An arginine on a helix of Bacillus subtilis thiamine-phosphate synthase marks one end of the binding site, offering both a long side chain to pack against and a charged tip that donates hydrogen bonds. From there the site runs across the starts of two helices to a long loop.

Target sequence: MTRISREMMKELLSVYFIMGSNNTKADPVTVVQKALKGGATLYQFREKGGDALTGEARIKFAEKAQAACREAGVPFIVNDDVELALNLKADGIHIGQEDANAKEVRAAIGDMILGVSAHTMSEVKQAEEDGADYVGLGPIYPTETKKDTRAVQGVSLIEAVRRQGISIPIVGIGGITIDNAAPVIQAGADGVSMISAISQAEDPESAARKFREEIQTYKTGR

Starting minibinder: HLTPKEKKEKAKVLGYLAKLKEIVDKLTKMIGSGNYDKDEVFEVLDEFFGVAYKLWEFLEDIDLEEVPEFYKEYGDFEAVVSALIKELD

Co-folded model of the target and the binder:
Amino acid sequence: MTRISREMMKELLSVYFIMGSNNTKADPVTVVQKALKGGATLYQFREKGGDALTGEARIKFAEKAQAACREAGVPFIVNDDVELALNLKADGIHIGQEDANAKEVRAAIGDMILGVSAHTMSEVKQAEEDGADYVGLGPIYPTETKKDTRAVQGVSLIEAVRRQGISIPIVGIGGITIDNAAPVIQAGADGVSMISAISQAEDPESAARKFREEIQTYKTGR
Amino acid sequence: HLTPKEKKEKAKVLGYLAKLKEIVDKLTKMIGSGNYDKDEVFEVLDEFFGVAYKLWEFLEDIDLEEVPEFYKEYGDFEAVVSALIKELD
């Protein structure tokens, strides 16, 4: 098995759905299944924070989400937890700057997909040197934790990375909705990630489909 | 009225914004001169992104709900930085 090609990774990043059980009031596995049916191209299992499942319940939820991904033909990415990713034989793992060292994670996971969150061009370069297959750049937009009625368009890091000639696959992260996704792709990202825009949608399948159609349009027209 | 804690928090946010303004002014001068080293410009851009991220992290951790200066000024900084990046050859 070899590492994923950049071209394939860029396609997988198009509609990157992220969810844990505490991101919805509905049945979490059902929401994942609907998002995948709608057209999510990649899924990240992110089970952390308040009211997150722990122990065997967490593992069983991960297994069900992975099974949903397998049935849909969509890769299954685990957030942070290298041991869980290895035990489940996940398709990849995503880590942040304060998590495990990316070089050590690459060594532990072999050719599995490795994603790294980055916040500066130096961090992007380091992630690439450490063997990341993609970087998540953000936060692009503010979340609702602190109100910001004059929302800031934070795509300039994406623009700078591309202007510097760096071609690593990029997914935009943070505060992305169907209404603000276009500038992220236009800045040079290969896709967008979202949690609540799909997980809390009245119809997660329809929400995912709208993302898939919009992102495909902007990627072909850029 | 702000609490003493919130006054300290606001002062720190304003400090970050002042630093970001200095960096944006430096970038504007460098690029506007038309005679610049691209590698040096990218180093200064990276300083902007580092300070901006520290500001965003700080805003997530504080009690202060609104800093009007942040909403106005940061948006302006991002717009200028984005425009300057597009001007690079």

The structures and binding effects described here are a computational model's plausible guesses, not measurements. The 89-residue binder meets the target through its second and third helices, and every residue numbered above 89 belongs to the target.

## Design 1

Trp56→His, Tyr71→Phe, Lys72→Gln and Glu78→Asn together are predicted to weaken binding, though with some doubt. The binder shifts on the target. His56 lies against Pro139 rather than Pro142, and Phe71 trades Asp148 and Arg150 for Glu144 and Ala151. Asn78 keeps a hydrogen bond to Ser156, while position 72 has no lasting contact. No single mutation can be blamed, and the starting design is retained.

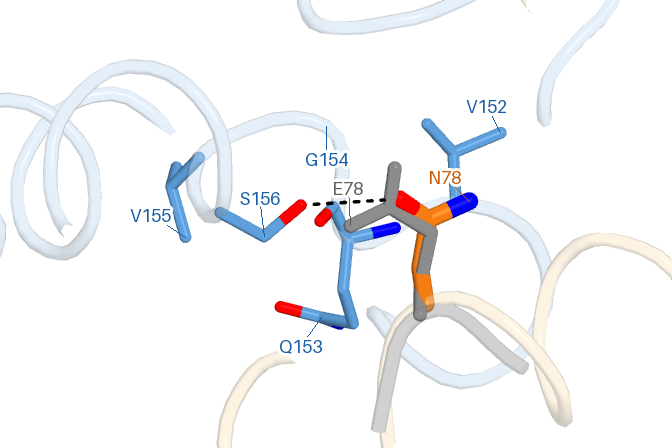
Glu78→Asn, with the old side chain in gray, the new one in orange and target residues Val152 to Ser156 in blue. Throughout, dashed lines are the polar contacts of just the one model drawn; the text counts only contacts that most of the models share.

## Design 2

Gly50→Ser leaves predicted binding about the same. Either residue at this second-helix position only grazes the target's Thr120, so a small side chain seems to fit without adding much. Glycine stays.

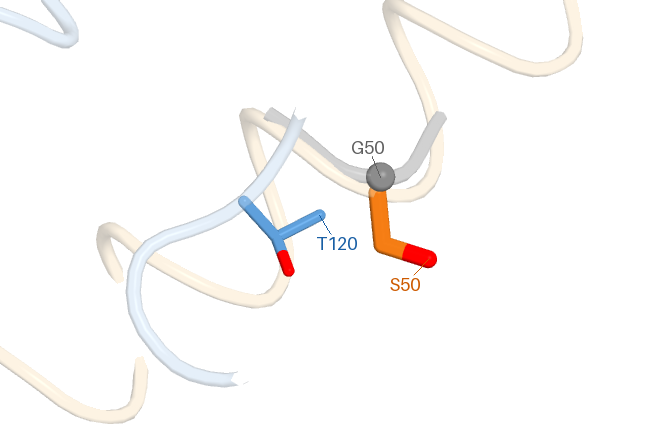
Gly50→Ser beside the target's Thr120.

## Design 3

The combination of Phe49→His, Trp56→Phe, Asp76→Asn and Leu88→Ile is predicted to strengthen binding. The original Phe49 rests among the target's Thr120, Met121, Ser156, Leu157 and Ala160. His49 still lies against Thr120 and Leu157, and adds hydrogen bonds to Ser156 and the Leu157 backbone. Backbone groups at the start of a helix often lack partners, which may explain why a polar ring suits this spot.

Phe56 reaches Pro139 as well as Pro142, Ile88 keeps a backbone hydrogen bond to Arg163, and Asn76 stays off the interface. The credit cannot be divided, and all four mutations carry forward in the best design so far.

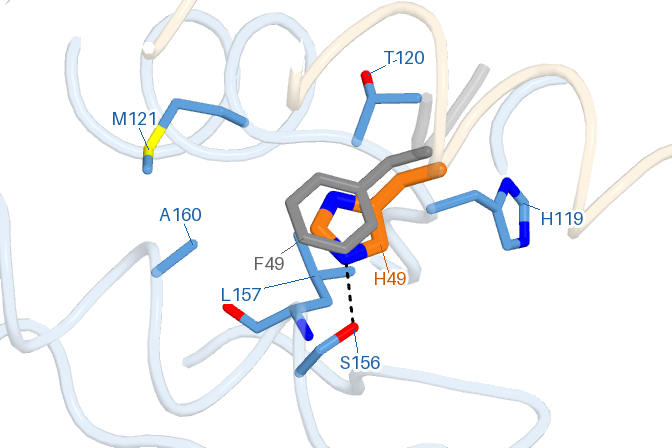
Phe49→His among the target's Thr120, Met121, Ser156 and Leu157.

## Design 4

Phe56→Leu, Glu65→Val, Tyr71→Asp and Ile85→Trp are predicted to weaken binding greatly. Whereas Tyr71 lies along the target loop at Thr149, Arg150 and Val152, Asp71 holds none of it, and Leu56 loses Pro142. Trp85 gives up the isoleucine's contacts with Ser156 and Glu159 and its backbone hydrogen bond to Arg163, perhaps because it is too bulky. Position 65 has no stable partner either way. With both ends of the interface disturbed, the binder moves, and the set is dropped.

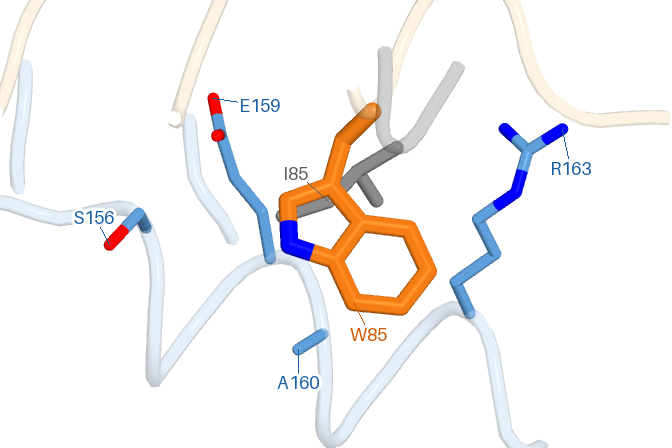
Ile85→Trp with the target's Ser156, Glu159, Ala160 and Arg163.

## Design 5

A large weakening is predicted for Asp61→Glu, Tyr71→Phe, Phe77→His and Glu78→Asp. The binder cannot be placed reliably, so only the old contacts offer clues. Glu78 hydrogen-bonds to both the side chain and backbone of the target's Ser156, which the shorter aspartate may struggle to reach. Tyr71 also sits at the interface, unlike Asp61 and Phe77, so the cause remains open.

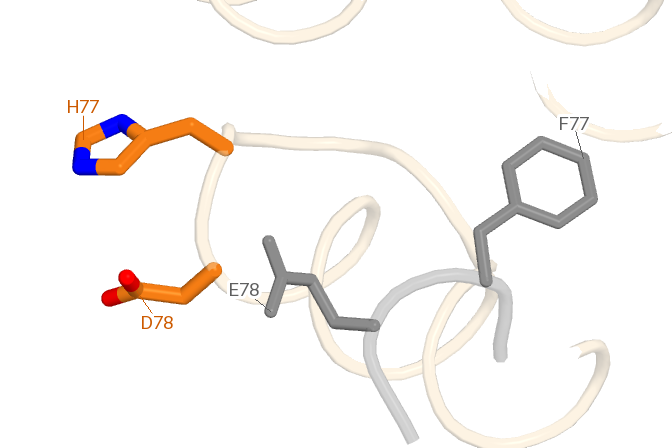
Glu78→Asp and Phe77→His, with the old binder laid onto the new pose.

## Design 6

On its own, Tyr71→Phe is predicted to weaken binding relative to Design 3. The ring keeps the target's Thr149 but exchanges Arg150 and Val152 for Ala151, and the binder's Tyr53 and Phe56 both lose Pro139. The tyrosine hydroxyl has no steady hydrogen bond to the target here, so any part it plays in seating the ring may be indirect. Tyrosine is kept.

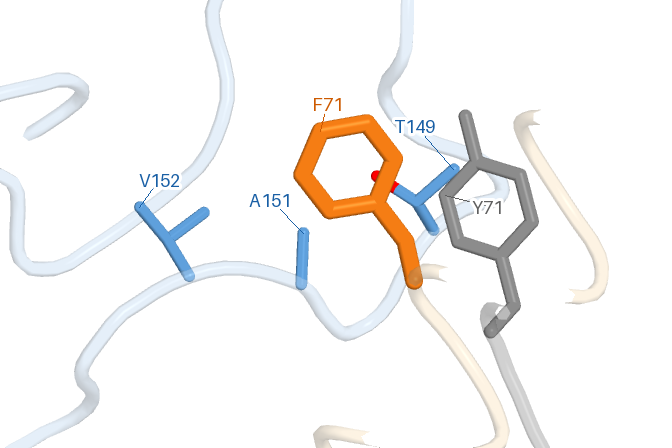
Tyr71→Phe near the target's Thr149, Ala151 and Val152, with the old binder superposed on the new pose.

## Design 7

With Lys12→Arg, Phe56→His, Phe70→Trp and Tyr71→Phe, binding is predicted to weaken sharply. No trustworthy arrangement of the complex emerges. Lys12 is a first-helix residue outside the interface, but the other mutations all alter rings that hold the target loop, including Phe56 and Phe70 against Pro142. Changing them together plausibly unsettles that patch, and Design 3 stands.

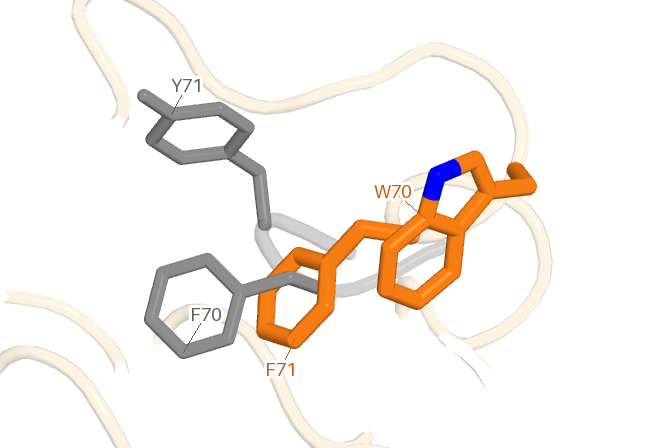
Tyr71→Phe and Phe70→Trp, with the old binder overlaid on the new pose.

## Design 8

Phe42→Tyr, Gly50→Ala, Glu57→Met and Glu78→His are predicted to weaken binding severely. Phe42 nestles among the target's Met121, Arg163 and Gln164, whereas Tyr42 keeps only Gln164, suggesting little room for a hydroxyl. His78 bonds to the backbone of Gln153, Val155 and Ser156 but loses the serine side chain. Ala50 and Met57 make little or no contact, and the binder's Phe56 and Phe70 come away from the loop prolines. None of the four is kept.

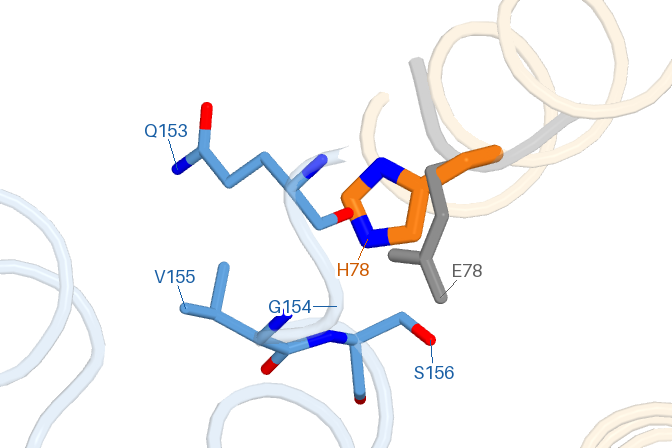
Glu78→His beside target residues Gln153 to Ser156.

## Design 9

Predicted binding weakens with Tyr53→Asn, Tyr71→Ala and Asp89→Tyr. Asn53 keeps the target's His119 but loses Pro139, and Ala71 touches Arg150 and Ala151 while losing Thr149 and Val152. The terminal residue only brushes Arg163 in either form. Removing two large rings is the likeliest cost, and the set is discarded.

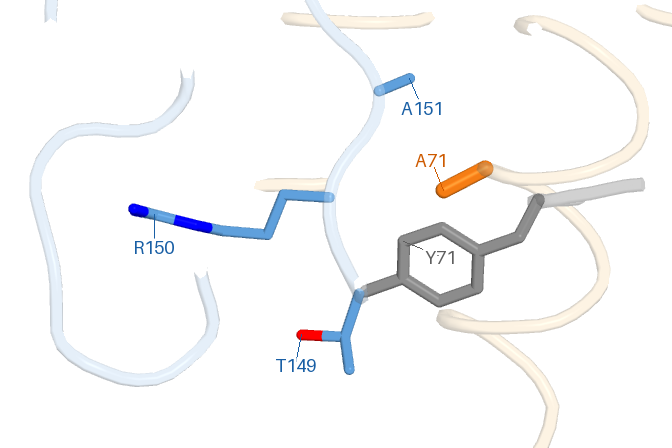
Tyr71→Ala with the target's Thr149, Arg150 and Ala151, the old binder laid onto the new pose.

## Design 10

Phe48→Gln makes no appreciable difference to predicted binding. The phenylalanine merely skims the target's Ser156 and the glutamine has no lasting contact, so there seems little to lose here. The mutation is not adopted.

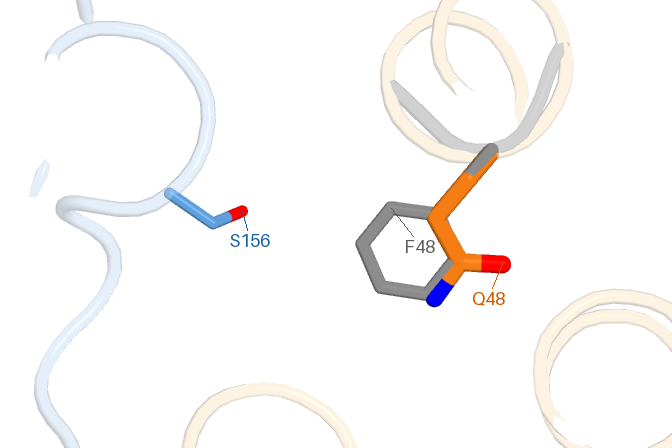
Phe48→Gln near the target's Ser156.

## Design 11

With Asp89→Gln, binding is predicted to stay essentially unchanged. The binder's last residue hardly meets Arg163 before or after, so its side-chain charge appears to matter little. Elsewhere Tyr71 gains hydrogen bonds to Thr143 and Glu144, while Asp46 loses one to Thr120. Design 3 remains the best design so far.

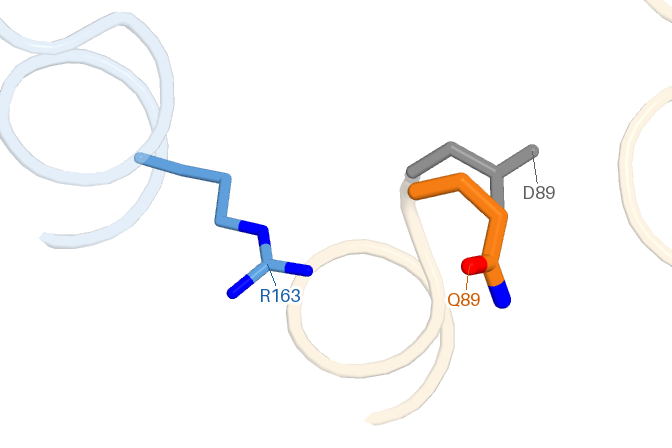
Asp89→Gln near the target's Arg163.

## Design 12

Tyr53→His, Tyr71→Lys and Glu78→Ser are predicted to weaken binding by a wide margin. His53 loses the target's Pro139, and Lys71 has no stable hold on the loop. Ser78 bonds to the Gln153 backbone instead of Ser156, presumably being too short to stand in for glutamate. The binder shifts, and the mutations are set aside.

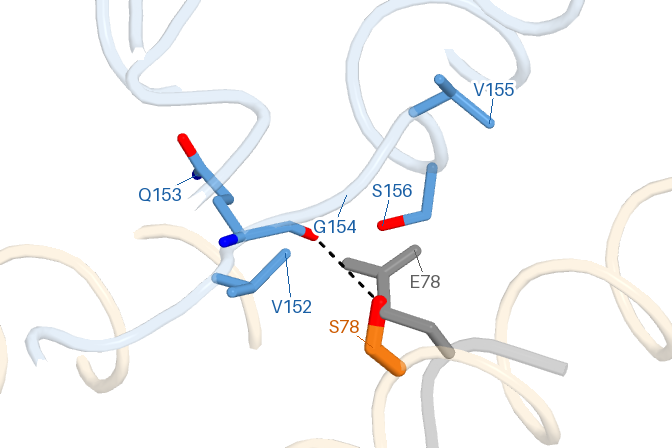
Glu78→Ser beside target residues Val152 to Ser156.

## Design 13

Asp61→Glu alone is predicted to strengthen binding. Neither residue, at the end of the second helix, makes steady contact with the target, so direct contacts do not explain the gain. It may arise nearby, where the binder's Glu60 now hydrogen-bonds to the side chain and backbone of Thr143, and Tyr71 replaces Phe70 against Pro142. Glu61 joins the best design so far, and its presence in Design 5 shows how a useful mutation can be hidden by its companions.

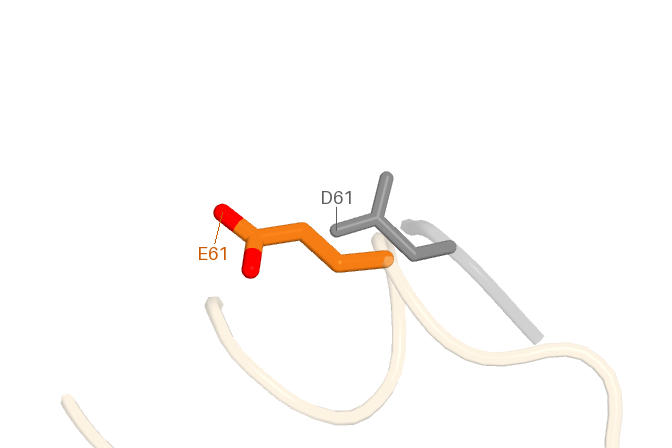
Asp61→Glu on the binder, with no target residue close enough to draw.

## Design 14

Adding Glu57→Met, Tyr71→Phe and Lys72→Gln is predicted to strengthen binding slightly. Met57 supplies a nonpolar contact with the target's Pro139 that glutamate lacks. Phe71 keeps Pro142 and Val152 and adds Lys146 and Thr149, while position 72 still only grazes Ala151. All three carry forward.

Context seems to matter, since Met57 has no steady contact in Design 8 and Phe71 is unfavorable in Design 6. The ring may sit better once Glu61 is present, or its companions may offset a cost.

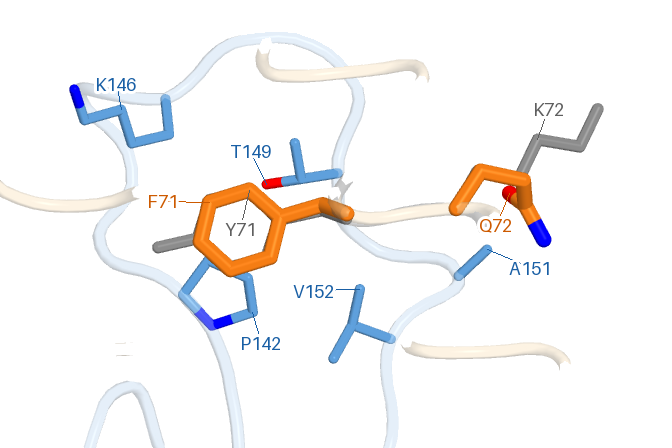
Tyr71→Phe and Lys72→Gln with the target's Pro142, Lys146, Thr149, Ala151 and Val152.

## Design 15

Compared with Design 14, Phe42→Leu, Ser82→Arg and Ile88→Tyr are predicted to weaken binding greatly. Arg82 replaces the serine's hydrogen bond to the target's Glu159 with a salt bridge and reaches as far as Ala151. However, the binder shifts, Leu42 loses the packing against Met121 and Arg163, and Tyr88 loses the backbone bond to Arg163. The new salt bridge apparently cannot compensate for loosening this end of the site.

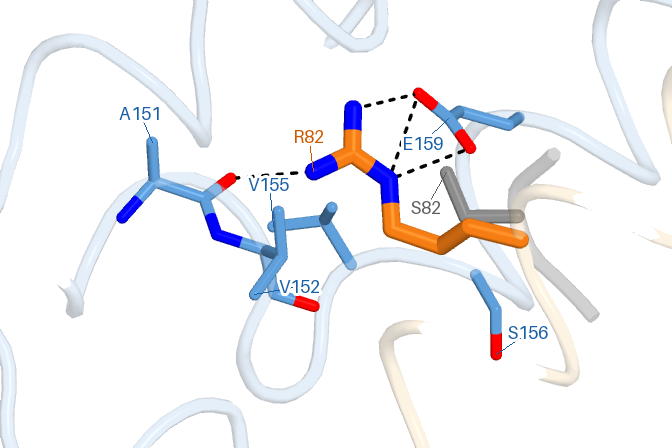
Ser82→Arg with the target's Ala151, Val152, Val155, Ser156 and Glu159.

## What the predictions favor

Design 14 is the best overall and is predicted to bind far more strongly than the start. It carries Phe49→His, Trp56→Phe, Glu57→Met, Asp61→Glu, Tyr71→Phe, Lys72→Gln, Asp76→Asn and Leu88→Ile.

Final sequence: HLTPKEKKEKAKVLGYLAKLKEIVDKLTKMIGSGNYDKDEVFEVLDEFHGVAYKLFMFLEEIDLEEVPEFFQEYGNFEAVVSALIKEID

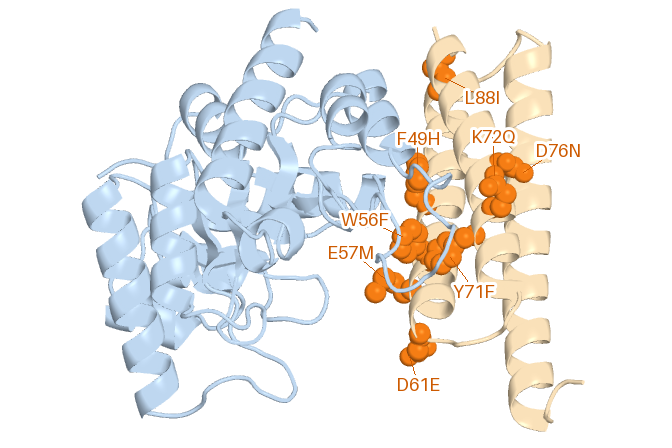
The final complex, with the target in pale blue, the binder in pale orange and side chains that differ from the start as orange spheres.

Around the target's Arg163, the predictions favor nonpolar packing from Phe42 and Ile85, with the binder's backbone at positions 85, 86 and 88 accepting hydrogen bonds from the arginine. In the middle they favor polar partners for the target's helices: Asp46 for Thr120 and Ser122, His49 and Glu78 for Ser156 and the adjoining backbone, and Ser82 for Glu159. Along the loop they favor rings at positions 53, 56, 71 and 74, supported by Met57 on Pro139, Glu60 on Thr143 and, indirectly, glutamate at 61. The choice between tyrosine and phenylalanine at 71 appears to depend on the rest of the binder.

Positions 48, 50 and 89 tolerate the single mutations tried. The changes to avoid, judged only from combinations, are small or charged residues at 71, smaller side chains at 53, histidine or leucine at 56, added bulk at 82, 85 or 88, and replacement of Phe42 or Glu78.